Researcher: The target is an Aspergillaceae protein annotated as "Tat pathway signal sequence": MNRRCLRRQSFYSPALDEIDSTYHLVRFNSSVGYRTPFGGRPSPEVDAAWGTLDHVNVRSISAEQVVRNGGSLDDVRLPEEMGGGYMASDMYTHQLHCLNFLRKATYPEYYASSHGFTDAPHVVRLHMDHCIELLRQSLMCQGDVGLYTFQWLEEYPGPYPRFSTWHKCRNQASIAAWIEQGAIHTPPDYPWPRVPGSVVFPVPDAD

The starting design is an 81-residue minibinder: VKTQDEKREELREDADEFLEILASGRISPKSAILFQFLLQNPDSPAADEFARKLNRLSEEQLEELLKKAPGMSAEEMEDAV

Backbone model:
């Protein structure tokens, strides 16, 4: 029953057959001023915490999986040395990567030499705008209609929002395991050779 | 591992979504043809082989095959590539 509900409320993904199909009750800890390993002033410790979440991986998918995903059979293929098939990545990790990129952008002096921030300023701006738009669309697609309430606090004259809220979440550990199970690991400078006979598209002109 | 009947039922459940995506004009002819093939033969290895052969066709050949595919069996589609 849970797997059928998961499939009905999700666009196609091979993960839907493999991840834990149950939803779990989770209480968020996101109140203003809450100390989190993912926030505050930048440090090696904050970056390590994010590093457990935001590493975008490549996986191989079949032609069936491409088509069911609404993709093109002209899309990028993996070389045989990487197992063949079609190159894909999951949106779950990409969204976390985008959020972390935006977090780093709020500390530009600290992250000035970091990956993605050494590009020309207009390229960095385009990357930020992409992250904002992707997350805007993702939040609207999720449509979280959960409620939060307010409380009176001694030092605050108005209602103060309480963000320690209850949610039903997919099993995040199961998702992480699925991502890691399918991850193709390469050296940092792996060139991703173009499979012979691949379709090559022109760069779209100046808009 | 799913049976062919189970996979065929999933594909039928997904068909309305696929038709909506197709109507958007954002589906390539190859993808549309492969979806039609999967409805007849939900075997993923056979679909991979058929897709490889589709990649050798010209745009004109693909457009002609797309017009015919709804009335073809998987065997007829395989013979056409």
């Amino acid at each position: 029953m849970n797997r059928r509900c998961l499939r009905r409320q999700s666009f196609y993904s091979p993960a839907l057959d493999e991840i834990d199909s149950t939803y779990h009750l989770v209480r968020f800890n996101s109140s203003v001023g809450y100390r989190t390993p993912f926030g505050g002033r930048p440090s090696p410790e904050v970056d390590a915490a994010w590093g457990t979440l935001d590493h975008v991986n490549v996986r191989s998918i079949s032609a069936e999986q491409v088509v069911r995903n609404g993709g093109s059979l002209d899309d990028v293929r993996l070389p045989e040395e990487m197992g063949g098939g079609y190159m894909a990545s999951d949106m779950y990790t990409h969204q976390l990567h985008c959020l972390n990129f935006l977090r780093k952008a709020t500390y530009p002096e600290y992250y000035a030499s970091s990956h993605g921030f050494t590009d020309a300023p207009h390229v960095v701006r385009l990357h930020m705008d992409h992250c904002i738009e992707l997350l805007r669309q993702s939040l609207m697609c999720q449509g979280d209609v959960g409620l939060y309430t307010f409380q009176w606090l001694e030092e605050y004259p108005g209602p103060y929002p309480r963000f320690s809220t209850w949610h039903k979440c997919r099993n995040q550990a199961s998702i992480a395991a699925w991502i890691e199970q399918g991850a193709i690991h390469t050296p940092p400078d792996y060139p991703w050779p173009r499979v012979p006979g691949s379709v090559v598209f022109p760069v779209p002109d100046a808009d | 591992v799913k049976t062919q009947d189970e996979k065929r039922e999933e594909l039928r459940e997904d068909a309305d979504e696929f038709l909506e995506i197709l109507a958007s004009g954002r589906i390539s002819p190859k993808s549309a043809i492969l979806f039609q093939f999967l409805l007849q033969n939900p075997d993923s290895p056979a679909a991979d082989e058929f897709a490889r052969k589709l990649n050798r066709l010209s745009e004109e050949q693909l457009e002609e095959l797309l017009k015919k595919a709804p009335g073809m069996s998987a065997e007829e589609m395989e013979d056409a590539v």

How does it sit?

Modeller: Every structure and outcome here is a computed prediction, with no assay behind it. The binder's first helix offers K7, E10 and D14 to the target's charged E64, R7 and R68. Its second lays L34 and F35 against target V67, and its third hydrogen-bonds to target A63 and E64.

Researcher: What does I27->K/F35->Q do?

Modeller: It brings a predicted loss, with no reliable pose. Binder loop residue I27 rested on target G70, and F35 on V67. Both replacements are polar, so losing hydrophobic cover may be the cause.

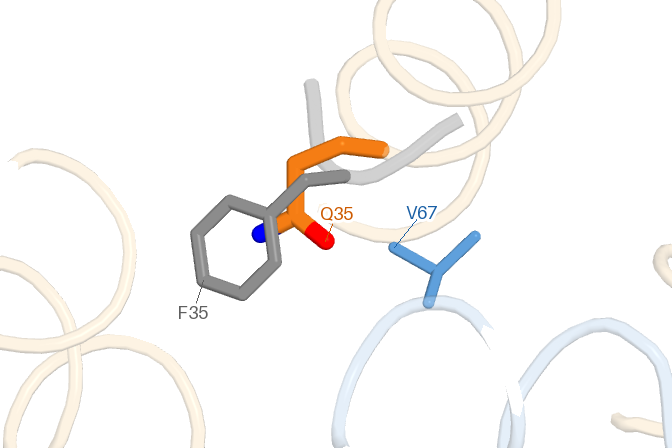
F35->Q near target V67, with the old side chain gray, the new one orange and target residues blue, as in all close-ups. In every panel, a dashed line is a polar contact in that particular model; some don't hold up in repeat predictions, and the text doesn't count them.

Researcher: And S28->V, in the same loop?

Modeller: Computed binding is essentially unchanged. Valine packs against target S72, which serine only grazed, but that contact seems to add little. We keep the starting design.

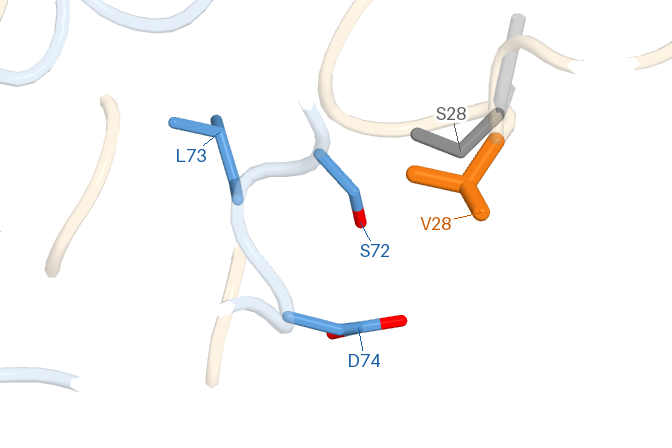
S28->V beside target S72, L73 and D74.

Researcher: How about I27->W/L54->H?

Modeller: The modelled interface deteriorates sharply, and the mutant cannot be placed with confidence. Tryptophan may be too bulky for I27's spot against target G70. Alternatively, histidine may disturb the third helix, where L54 just brushed target L73.

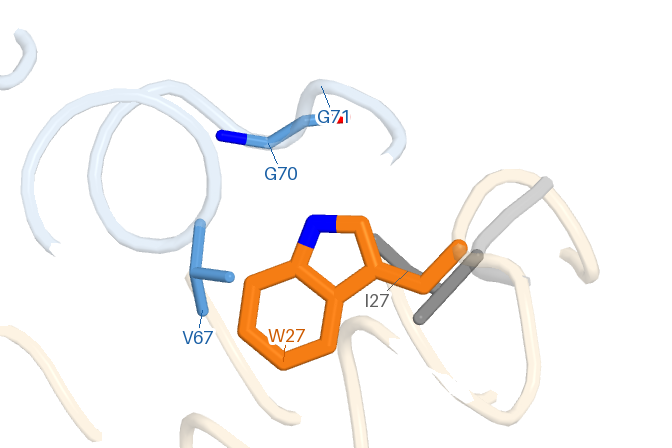
I27->W with target V67, G70 and G71.

Researcher: What about F18->Y, in the first helix?

Modeller: The modelled interaction stays about level. Tyrosine presses on target V67 where phenylalanine hardly reached it, but binder K7 loses its salt bridge to target E64. These may cancel, and the replacement is left out.

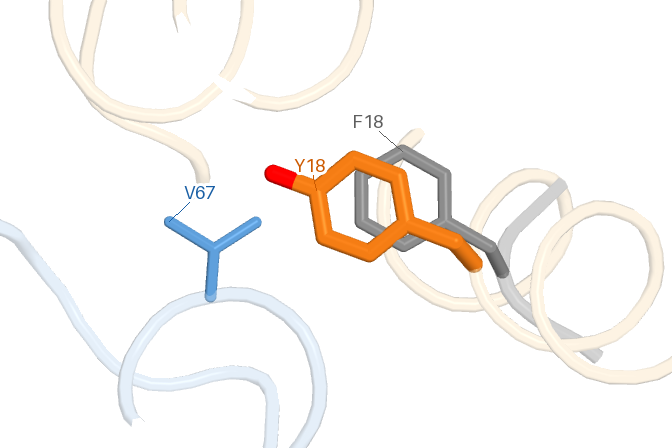
F18->Y next to target V67.

Researcher: And E10->D/L11->E?

Modeller: Computed binding drops steeply, leaving no dependable pose. Binder E10 formed salt bridges with target R7 and R68, while L11 lay against R68. Aspartate may be too short to span both arginines, and glutamate may give poorer hydrophobic support than leucine.

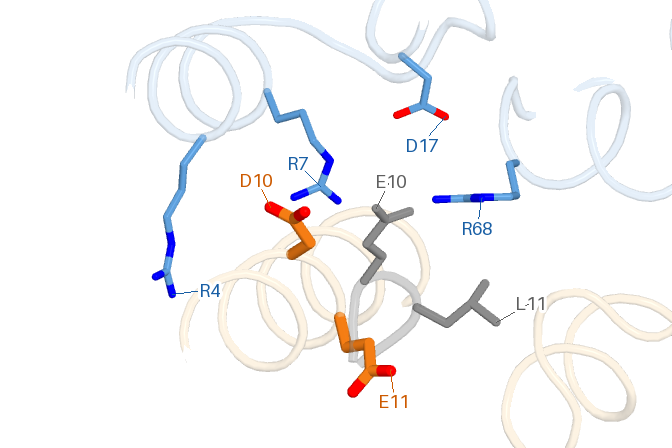
E10->D/L11->E laid onto the earlier design's pose, with target R4, R7, D17 and R68.

Researcher: What happens with S28->N/D48->E?

Modeller: There is a large predicted gain, and this becomes the working design. N28 packs on target S72 and hydrogen-bonds to it and D74. In the third helix, E48 retains aspartate's bond to the target's A63 backbone, adds bonds to S62 and the E64 backbone, and packs on S62 and A63. Extra reach plausibly helps both, despite E48 nearing E64's like charge. Binder S31 also meets target V67, and binder N55 bonds to target Y86.

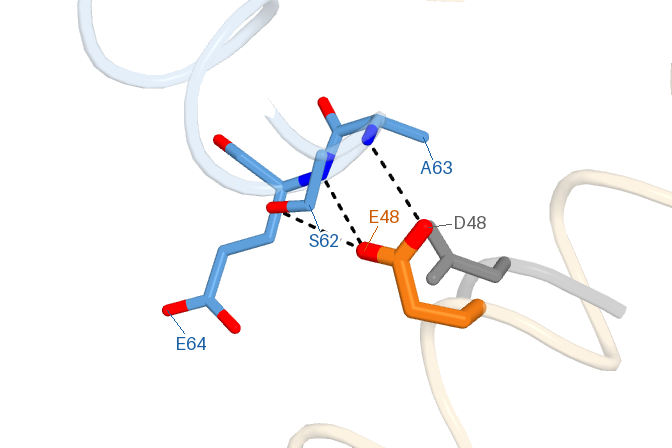
D48->E with target S62, A63 and E64.

Researcher: From there, I21->M/F35->Y?

Modeller: The modelled interface improves, so both are carried forward. In the first helix, M21 lies on target F11 as isoleucine did. F35 had only skimmed target V67 and R68 in the working design, and Y35 skims just R68. Binder I27 regains its packing on target G70, but these contacts don't show which replacement matters.

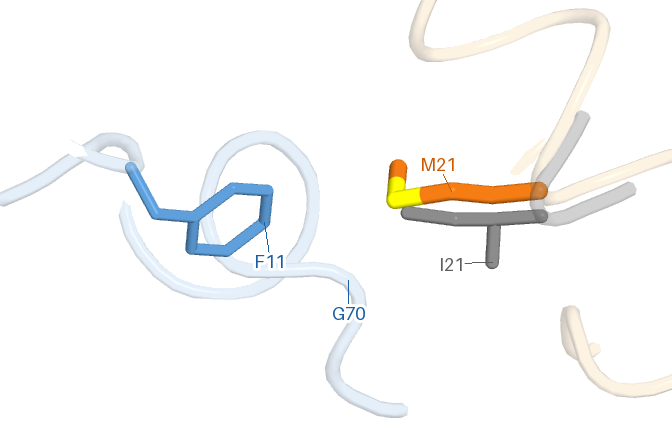
I21->M near target F11 and G70.

Researcher: And S44->M/N55->W, in the third helix?

Modeller: The modelled interaction gets much weaker. M44 leans on target E64 without serine's hydrogen bond. W55 gives up the bond to target Y86 for one to the L73 backbone, and packs on R77 and G197. The added bulk apparently cannot make up for the original polar pairings.

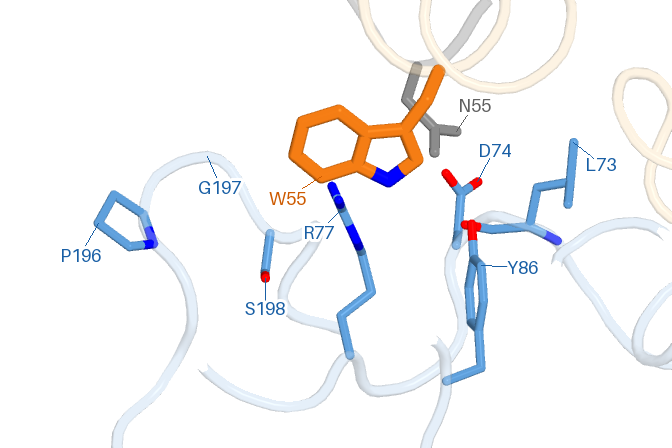
N55->W among target L73, D74, R77, Y86 and G197.

Researcher: What does F18->Y do in this working design?

Modeller: Here computed binding goes up, and Y18 stays. Either ring only grazes target V67, but binder Y35 now settles against target R68. The benefit may be indirect and depend on neighbouring residues, since the same replacement was neutral earlier.

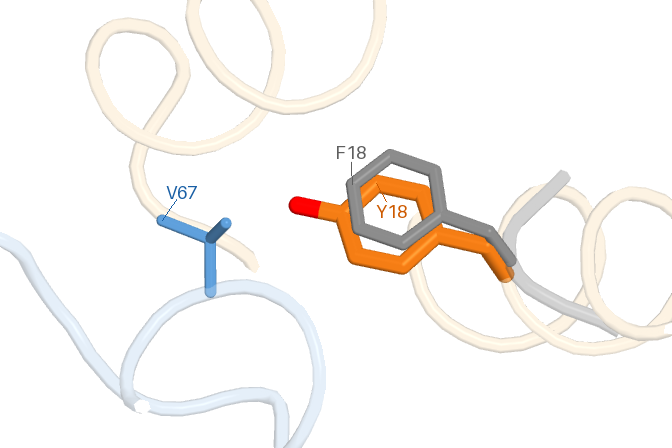
F18->Y beside target V67.

Researcher: How does S44->R/E48->N fare?

Modeller: It gives a large predicted loss. R44 trades serine's hydrogen bond for a salt bridge with target E64, while the shorter N48 scarcely reaches target S62, A63 and E64. Binder M21 gains contact with target G70, but the binder-to-target pairs K7–E64, Y35–R68 and N55–Y86 disappear. One new salt bridge seems a poor exchange for that network.

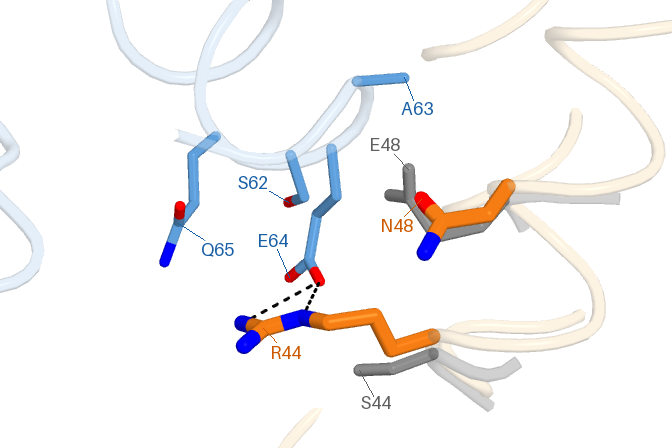
S44->R/E48->N with target S62, A63, E64 and Q65.

Researcher: And Y18->H/E48->M?

Modeller: The modelled interface deteriorates badly, with no trustworthy pose. Methionine has glutamate's length but cannot reproduce its hydrogen bonds around target S62 to E64. That is a plausible cause, though the smaller histidine near target V67 could contribute.

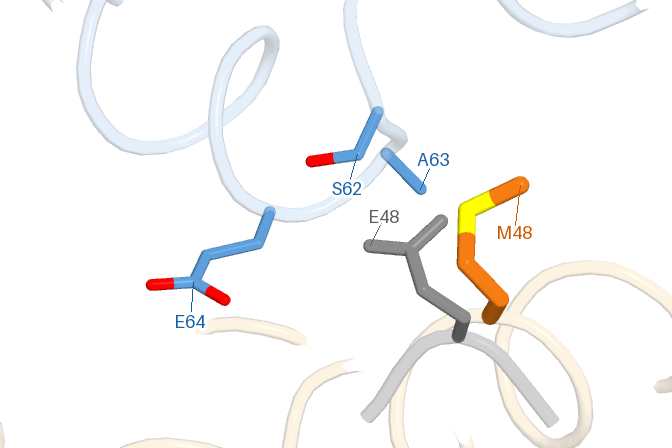
E48->M near target S62, A63 and E64.

Researcher: What about M21->I alone?

Modeller: Computed binding falls a long way. Both side chains pack on target F11, so the contacts don't explain it. Perhaps flexible methionine fits the aromatic ring better than branched isoleucine. This does suggest M21 contributed to the earlier gain.

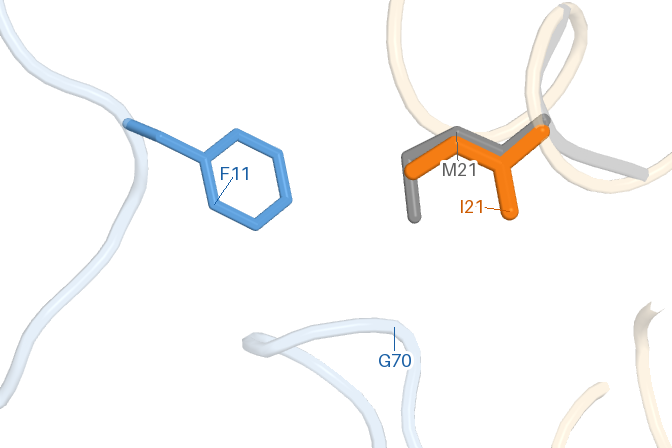
M21->I with target F11 and G70.

Researcher: And K2->R/L38->N?

Modeller: The modelled interaction weakens greatly. Near the binder's N-terminus, R2 keeps lysine's salt bridge to target D17 but approaches the positive target R3. In the second helix, N38 still rests on target E64, though it is more polar than leucine. Binder D43 gains a backbone bond to E64, at the price of like charges meeting, while binder K7 and E10 lose their salt bridges. Either replacement could be unsettling the first helix.

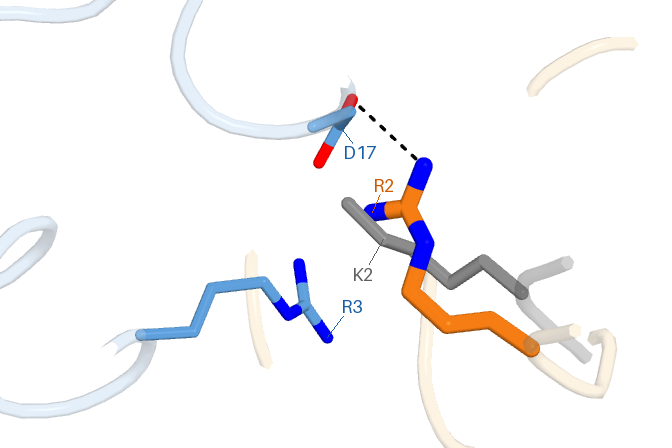
K2->R with target R3 and D17.

Researcher: What comes of K7->F/K30->Y?

Modeller: A heavy predicted loss, and the pose becomes uncertain. Binder K7 paired with target E64, and K30, in the second helix, paired with target D74 while lying on L73. Uncharged rings cannot form those salt bridges, which probably matters.

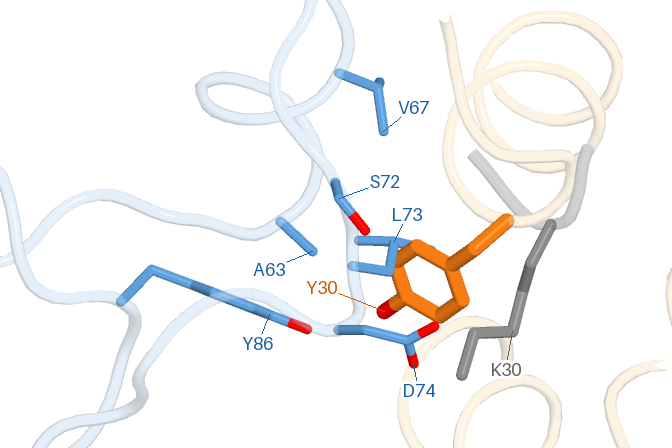
K30->Y laid onto the earlier design's pose, near target S72, L73 and D74.

Researcher: And N28->S?

Modeller: Computed binding goes down. Serine hardly reaches target S72, and asparagine's hydrogen bonds to S72 and D74 are gone. Binder S31 also loses its bond to the target's L73 backbone, and binder Y35 its packing on target R68. With valine's neutral result, this suggests the position needs both reach and polarity.

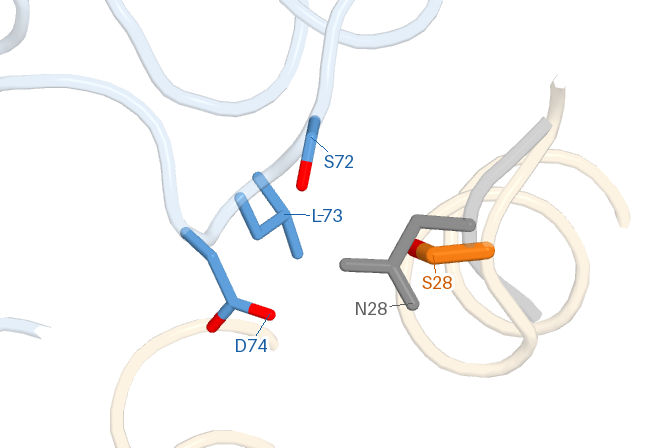
N28->S beside target S72, L73 and D74.

Researcher: Which design is best overall?

Modeller: The one carrying F18->Y/I21->M/S28->N/F35->Y/D48->E, a large predicted gain over the start, with a confidently modelled interface: VKTQDEKREELREDADEYLEMLASGRINPKSAILYQFLLQNPDSPAAEEFARKLNRLSEEQLEELLKKAPGMSAEEMEDAV

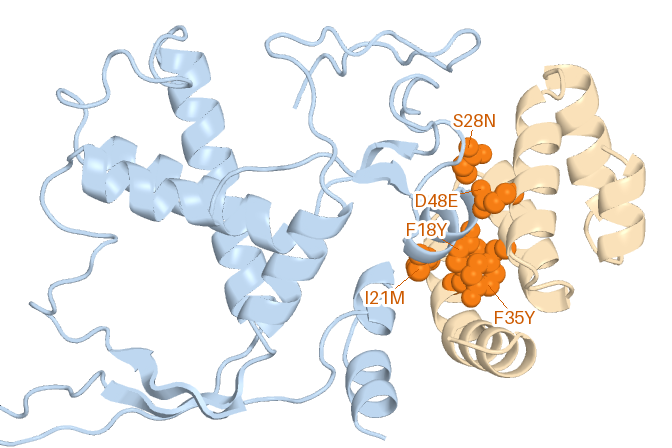
The whole final complex, with the target pale blue, the binder pale orange and side chains that differ from the start as orange spheres.

Researcher: So what does this target want from a binder?

Modeller: The predictions favor a hydrophobic centre surrounded by polar side chains of the right length. Binder L34 covers target A63, V67 and L73, with I27 on target G70, and L11 and Y35 on target R68. Single replacements support methionine at binder position 21 against target F11, asparagine at 28 for target S72 and D74, and, in this setting, tyrosine at 18.

The remaining evidence comes from paired replacements, so it is less specific. It favors glutamate at binder position 48 for target S62 and the adjoining backbone, glutamate at 10 for target R7 and R68, and lysines at 7 and 30 for target E64 and D74. Small polar residues at binder positions 44 and 55 suit target E64 and Y86. Avoid shortening the glutamates, replacing the lysines or small polar residues with bulky ones, or making the hydrophobic contacts polar.